# Side-chain swaps in a minibinder against a DUF4426 protein

A histidine flanked by isoleucine, valine and threonine side chains marked the binding site on the target, a DUF4426 domain-containing protein from Comamonadaceae. The starting binder had 64 residues. All structures and binding effects described here were computed, not measured.

Target sequence: MRPLPRLIAALALAACAASSQAQVHKTRQGDHLLRSSTVASNRIDPATAAQHGIEPAASRAVLNVLVLRRGGAADTPVAAAVTASMQNLAGVRRDISLREVNENGRVSYVGSYDFLPREVIDFEITALPDGAPPGSMLKLSYRERMWRY

Starting binder: DHPLLKYLSEQELRVAVTLLLAFGGKPVRALIRSIVGDDPELIEAIHKDFIEYMKEKYGENFDD

Computed backbone of the complex, before any changes:
Amino acid sequence: MRPLPRLIAALALAACAASSQAQVHKTRQGDHLLRSSTVASNRIDPATAAQHGIEPAASRAVLNVLVLRRGGAADTPVAAAVTASMQNLAGVRRDISLREVNENGRVSYVGSYDFLPREVIDFEITALPDGAPPGSMLKLSYRERMWRY
Amino acid sequence: DHPLLKYLSEQELRVAVTLLLAFGGKPVRALIRSIVGDDPELIEAIHKDFIEYMKEKYGENFDD
């Protein structure tokens, strides 16, 4: 049995159907692609969240950063020095702590951050692929509106 | 062609994409189960269609 306040929750979810609970942004420089993905932490099953040290909450999101090197037959995930920061419209800047993870042979970088309902956040993601010269640094900047549904 | 993706809304599909990229296939299967119920054969069939969609849309190897 699914325990929920069915009528009120259904109306609220329908009103916010055009949600942005999961977003992907990407940029390319040379042979590398930098991809940023986000998801609301409460969309992650409890076992997976616990495995990654993430406490689900309505106003917590998870960031994944993936760096790919273009290959002939397939793109290959590569390790990189990755940074992530966020700044709201009030000018409050916070760094997002990232951990290196390996899922099914794919290396990426995962962290979580808290937000206020309907907050507008500027994200800045940088990645320097391991062994690449400093001029190969990829930078991805974008703005998102955060909300809980 | 991905006929079983009709079970996922556009929002759920976006969630599934991010879950796969960040955490692999287990949380994607958990999401599918929450939508269609505990039907293991249907869950795996939808997941297979989703993996094929990911390969077509993003050009990446997502075999889990």

The binder's second helix made most of the initial contacts, with Val15, Thr18, Leu19, Ala22 and Phe23 lying against the target's strands and helices. Each mutant was built on, and compared with, the best design so far, called the template.

## 1. Arg14Met and Gly24Ala

With Arg14Met and Gly24Ala, computed binding went down sharply. Binder Arg14 had rested against target Ala22, and loop residue Gly24 had grazed target Glu103 and Asn104. The mutant could not be placed reliably, and neither swap could be blamed from this pair alone.

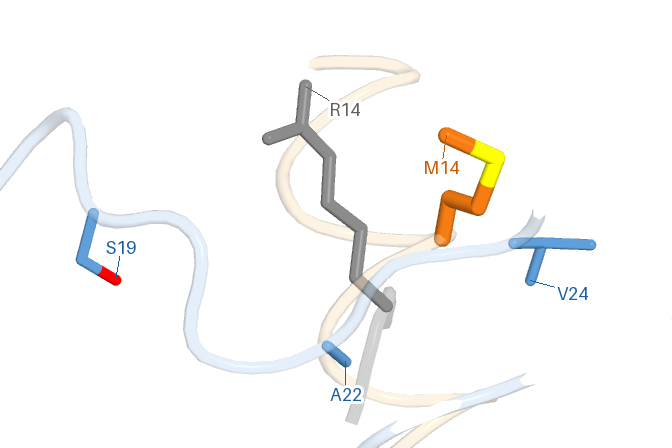
Arg14Met near target Ser19, Ala22 and Val24, with the old side chain gray, the new one orange and target residues blue. In every panel, a dashed line is a polar contact in that particular model; a bond that most other predictions lack is treated as absent in the text.

## 2. Phe23Arg

Phe23Arg made predicted binding far weaker. The phenylalanine had nestled among target Ile44, Thr48, His52, Ile54 and Val62, and no dependable complex emerged without it. This largely nonpolar pocket probably could not accommodate a charge.

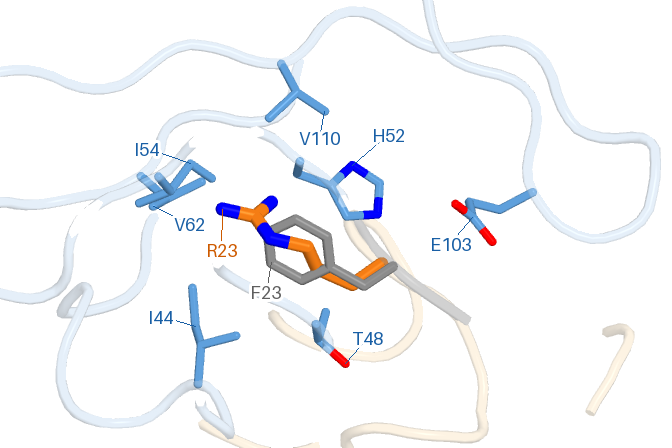
Phe23Arg among target Ile44, Thr48, His52, Ile54 and Val62.

## 3. Gly59Lys

Gly59Lys was favored by the calculation and entered the template. Neither residue at this loop position touched the target consistently. The binder shifted, losing the packing of its Thr18 against target Thr38 and its Leu19 against target Ile44, so the contacts did not explain the gain.

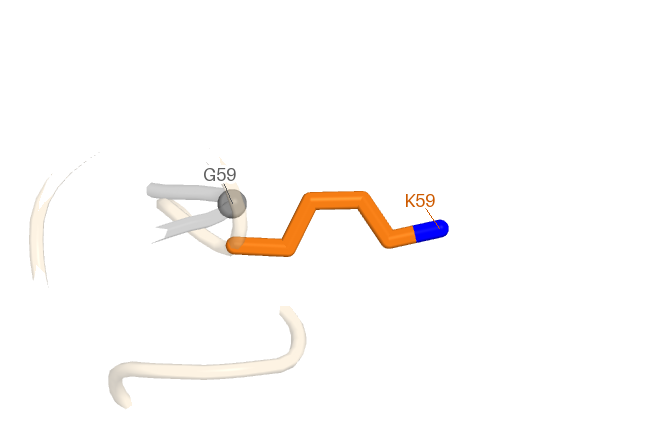
Gly59Lys, with no target residue near enough to draw.

## 4. Glu60Ala and Asn61Ile

Combining Glu60Ala with Asn61Ile greatly decreased predicted affinity. Binder Glu60 had brushed target Asp75, Thr76 and Pro77, while binder Asn61 had brushed target Asp75 and Arg106. The mutant's placement was uncertain; two nonpolar replacements may have suited these charged surroundings poorly.

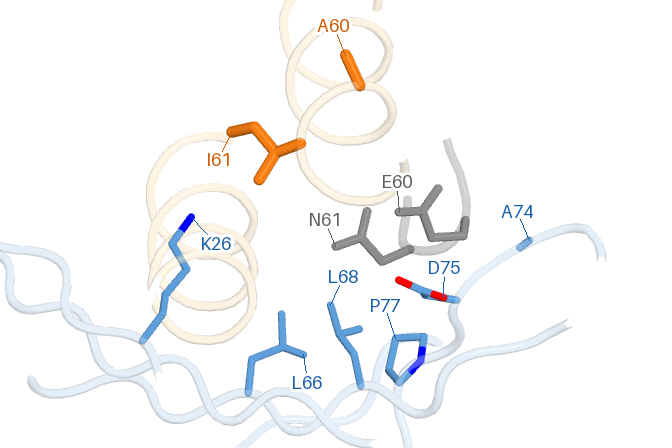
Glu60Ala and Asn61Ile near target Leu66, Leu68, Asp75 and Pro77.

## 5. Glu10Val and Arg14Phe

The mutant carrying Glu10Val and Arg14Phe underperformed in silico. Binder position 10 made no lasting contact either way, while position 14 traded a light touch on target Ala22 for packing against target Cys16. The binder moved, gaining packing elsewhere but losing the hydrogen bond from its Thr18 to target Ser37.

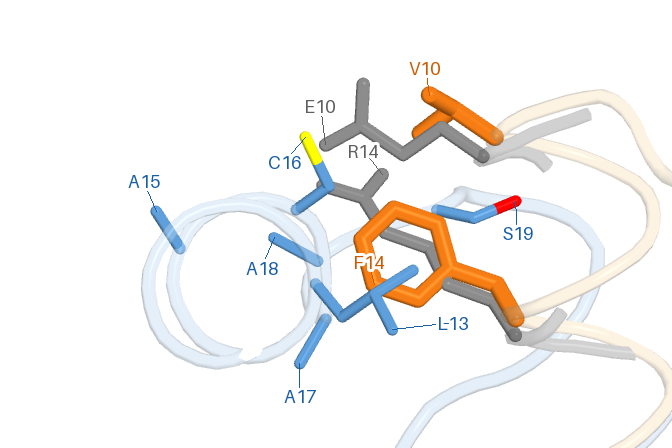
Arg14Phe and Glu10Val near target Leu13, Cys16 and Ser19.

## 6. Ala30Pro

Ala30Pro was strongly disfavored by the calculation. The alanine, in the binder's third helix, had sat against target Asp45, and the mutant had no trustworthy bound position. Proline lacks a backbone amide hydrogen and may have distorted the helix.

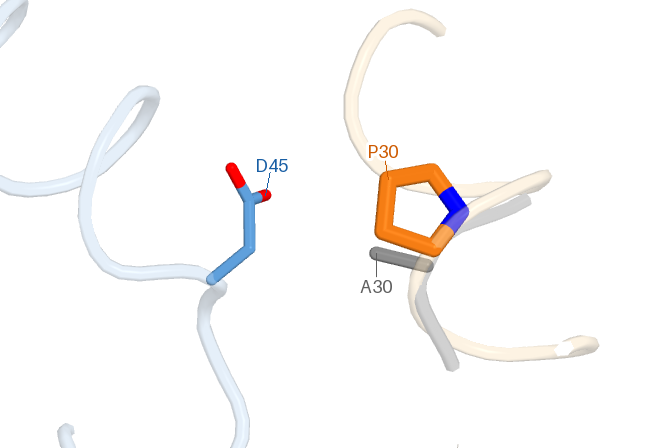
Ala30Pro beside target Asp45.

## 7. Arg14Val and Asn61Tyr

Predicted binding was much weaker with Arg14Val and Asn61Tyr. The original residues had only skimmed the target, the arginine at Ala22 and the asparagine at Asp75 and Arg106. With no reliable model of the mutant complex, such faint contacts left the loss unexplained.

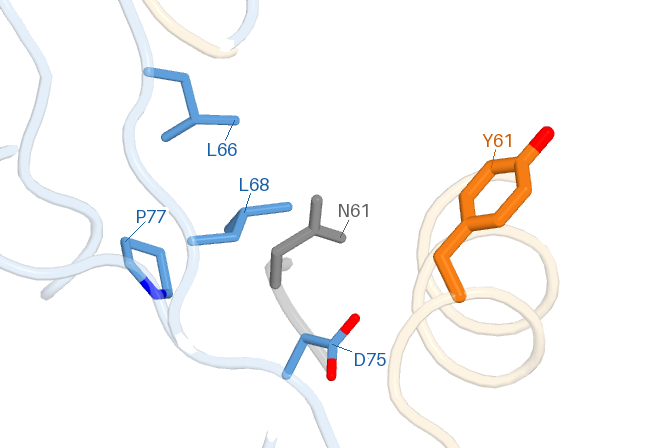
Asn61Tyr near target Leu66, Leu68, Asp75 and Pro77.

## 8. Arg14Met

Arg14Met alone increased predicted affinity and was carried forward. Where arginine had grazed target Ala22, methionine lay against Ala22, Gln23 and Val24, a surface that plausibly suited its flexible, nonpolar chain. Elsewhere, the same contacts changed as in mutant 5, pointing to methionine's own packing as the advantage. The result also implicated Gly24Ala in mutant 1, although the template had since changed.

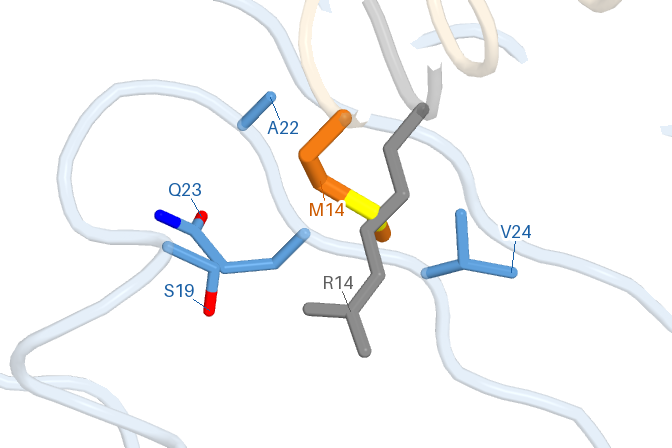
Arg14Met beside target Ser19, Ala22, Gln23 and Val24.

## 9. Ser9Thr and Val15Asp

With Ser9Thr and Val15Asp, computed binding went up, and both swaps joined the template. Binder position 9 had no stable contact before or after. Binder Val15 had leaned on target Arg43, whereas aspartate formed a salt bridge with it and packed against target Val39. Binder Glu12 also paired with that arginine, and binder Thr18 regained its hydrogen bond to target Ser37. Charge pairing was a plausible cause, but neither swap was tested alone.

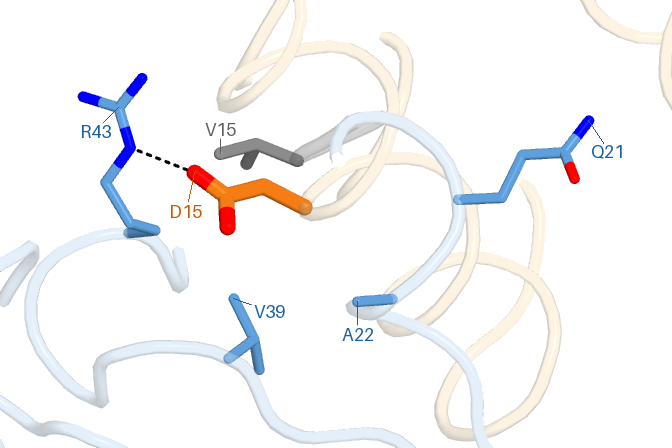
Val15Asp near target Gln21, Ala22, Val39 and Arg43.

## 10. Glu10Asp and Asn61Phe

Glu10Asp with Asn61Phe decreased predicted affinity. Binder position 10 lost a faint contact with target Gln21, and position 61 exchanged a backbone hydrogen bond to target Arg106 for glancing contacts with target Lys26 and Leu33. The binder shifted and its Tyr58, Lys59 and Glu60 also lost interactions, suggesting a dislodged C-terminal segment.

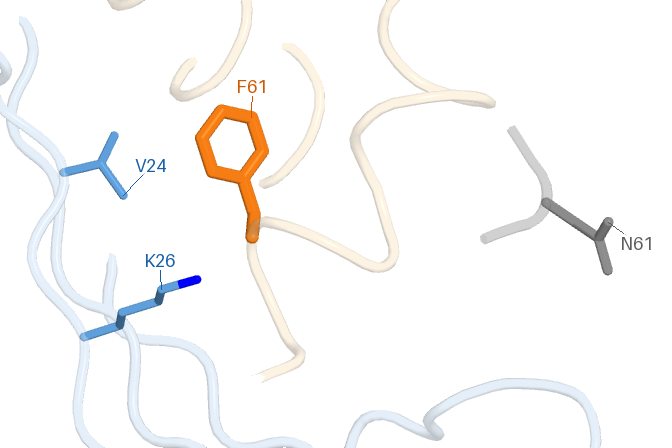
Asn61Phe near target Val24 and Lys26.

## 11. Asp15Glu and Leu21Asn

The mutant with Asp15Glu and Leu21Asn outperformed the template in silico and replaced it. The longer glutamate kept the contact with target Val39 and the salt bridge to target Arg43, and now also packed against that arginine. Binder Leu21 had loosely touched target Arg35, Asn64, Leu66, Arg106 and Ser108; asparagine made a backbone hydrogen bond to that serine. Either swap could have offset the contacts lost with target Ile44 and Asn104.

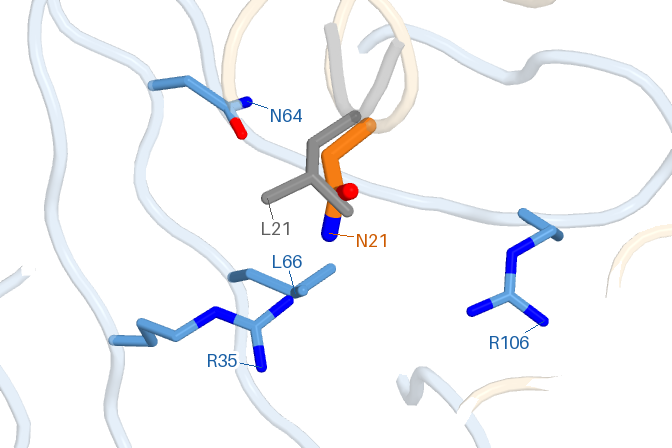
Leu21Asn near target Arg35, Asn64, Leu66 and Arg106.

## 12. Phe23Lys

Phe23Lys sent computed binding steeply down. The ring had occupied the pocket by target His52, now also reaching target Val110, and lysine gave no credible complex. As with arginine, losing the ring's packing and introducing a charge were likely costs.

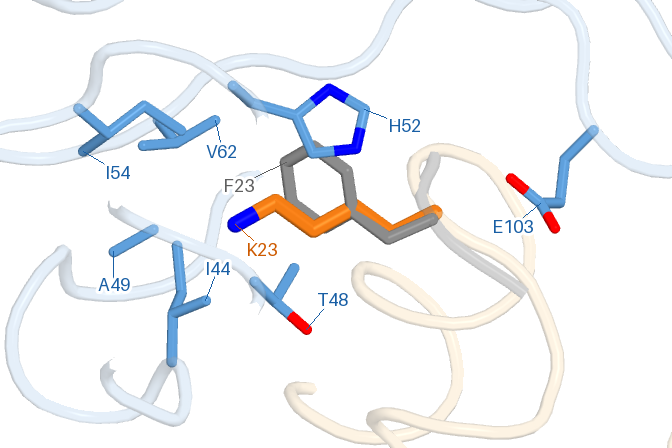
Phe23Lys among target Ile44, Thr48, His52, Ile54 and Val62.

## 13. Ala22His and Glu60Arg

Ala22His together with Glu60Arg was heavily disfavored by the calculation. Binder Ala22 had fitted against target Asn64, while binder Glu60 by now formed salt bridges with target Arg35 and Arg106 and rested on target Leu68. No clear binding mode remained, perhaps through crowding by histidine, repulsion between arginines, or both.

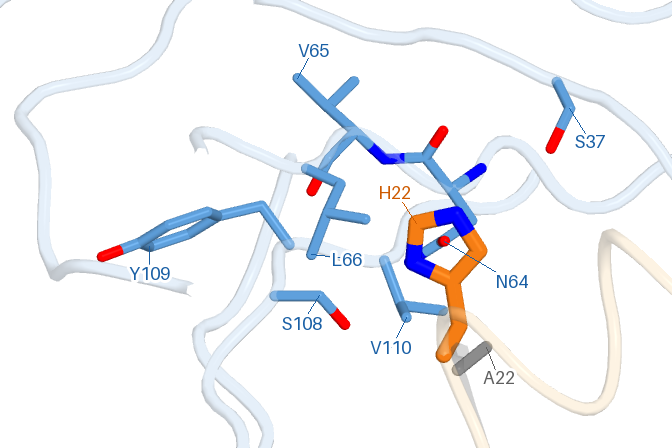
Ala22His near target Ser37, Asn64, Ser108 and Val110.

## 14. Asn21Arg

After Asn21Arg, predicted affinity decreased greatly. The asparagine had made a backbone hydrogen bond to target Ser108, and the mutant could not be positioned with confidence. A long cation may have been repelled by target Arg35 and Arg106, unlike neutral leucine or asparagine.

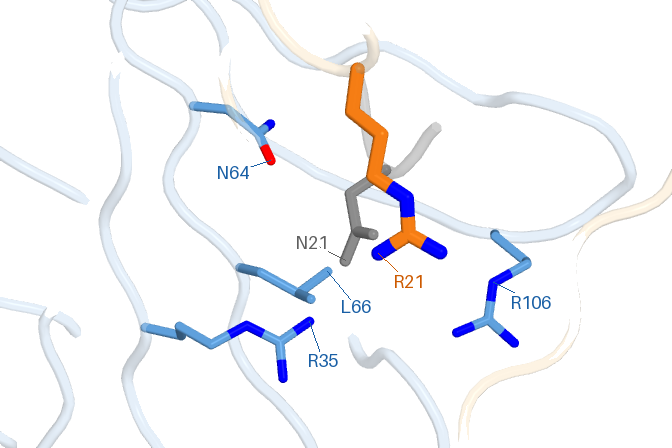
Asn21Arg near target Arg35, Asn64, Leu66 and Arg106.

## 15. Leu19Gln and Phe23Asn

Leu19Gln plus Phe23Asn left predicted binding far weaker. The leucine had covered target Val39 and the phenylalanine had filled its pocket. The two amides yielded no reliable complex, probably because the helix lost nonpolar surface, though their effects were inseparable.

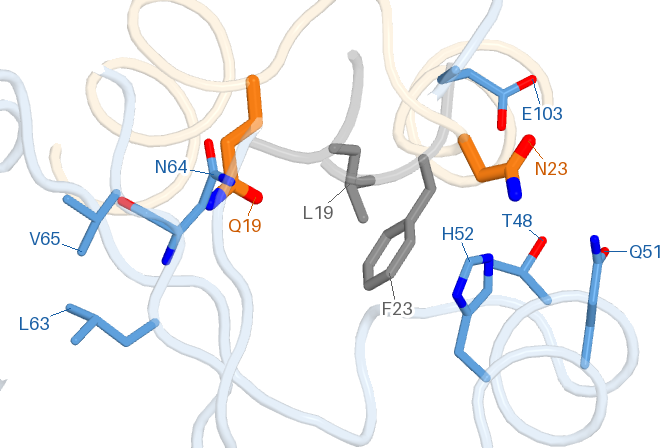
Phe23Asn and Leu19Gln near target Thr48, Gln51, His52 and Asn64.

## 16. Phe23Thr

Phe23Thr underperformed by a wide margin in silico. Without the ring's contacts around target His52, the binder's placement was again uncertain. Because threonine is neutral, an unwanted charge could not explain every loss here; missing aromatic bulk was the likelier common cause.

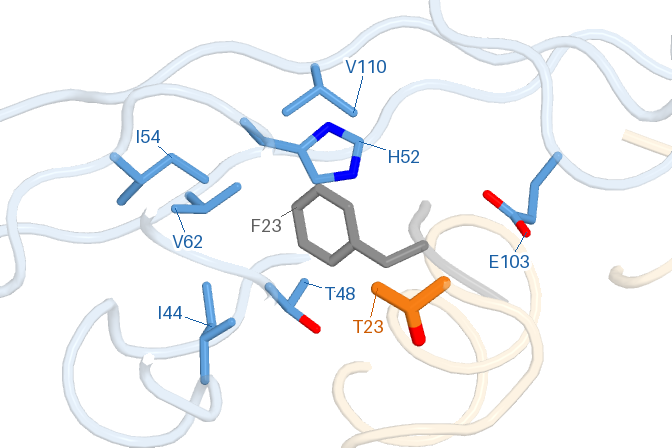
Phe23Thr among target Ile44, His52, Ile54, Val62 and Val110.

## 17. Ala22Gly and Leu31Lys

Computed binding went far down with Ala22Gly and Leu31Lys. The alanine had abutted target Asn64, and the leucine had just reached target Arg43. No convincing complex formed: glycine may have loosened the second helix, or lysine may have repelled the arginine.

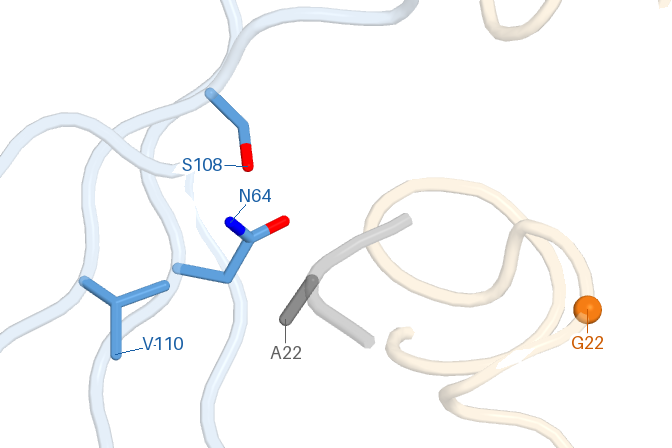
Ala22Gly near target Asn64, Ser108 and Val110.

## 18. Glu60Gly

Glu60Gly made predicted binding much weaker. Glycine retained neither the salt bridges to target Arg35 and Arg106 nor the packing against target Leu68. The binder shifted, also separating its Glu12 from target Arg43. The acid therefore appeared to anchor the loop, consistent with mutants 4 and 13, although added flexibility may have contributed.

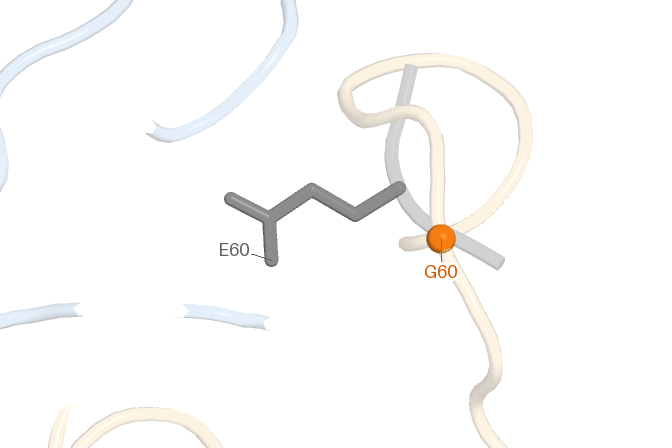
Glu60Gly, with no target residue near enough to draw.

## The final design and what the target wanted

Mutant 11 was the best design, carrying Ser9Thr, Arg14Met, Val15Glu, Leu21Asn and Gly59Lys. Its predicted binding was far stronger than the starting binder's, and its interface was modelled with confidence.

Final binder: DHPLLKYLTEQELMEAVTLLNAFGGKPVRALIRSIVGDDPELIEAIHKDFIEYMKEKYKENFDD

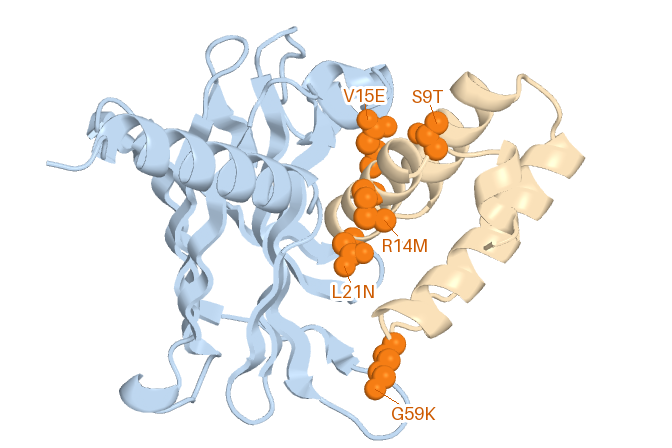
The final complex, with the target pale blue, the binder pale orange and side chains that differ from the start as orange spheres.

The predictions favored an aromatic anchor supported by acids: binder Phe23 in the pocket by target His52, binder Glu12 and Glu15 against target Arg43, and binder Glu60 paired with target Arg35 and Arg106. Along the binder's second helix, they favored flexible, nonpolar Met14, and the best design also held hydrogen-bonding Thr18, nonpolar Leu19, neutral Asn21 and small Ala22.

The calculation disfavored charged or small polar residues at binder position 23, arginine at 21, proline at 30 and removal of the acid at 60. Replacing binder Leu19, Ala22, Gly24 or Asn61 also looked risky, although that evidence came only from paired swaps.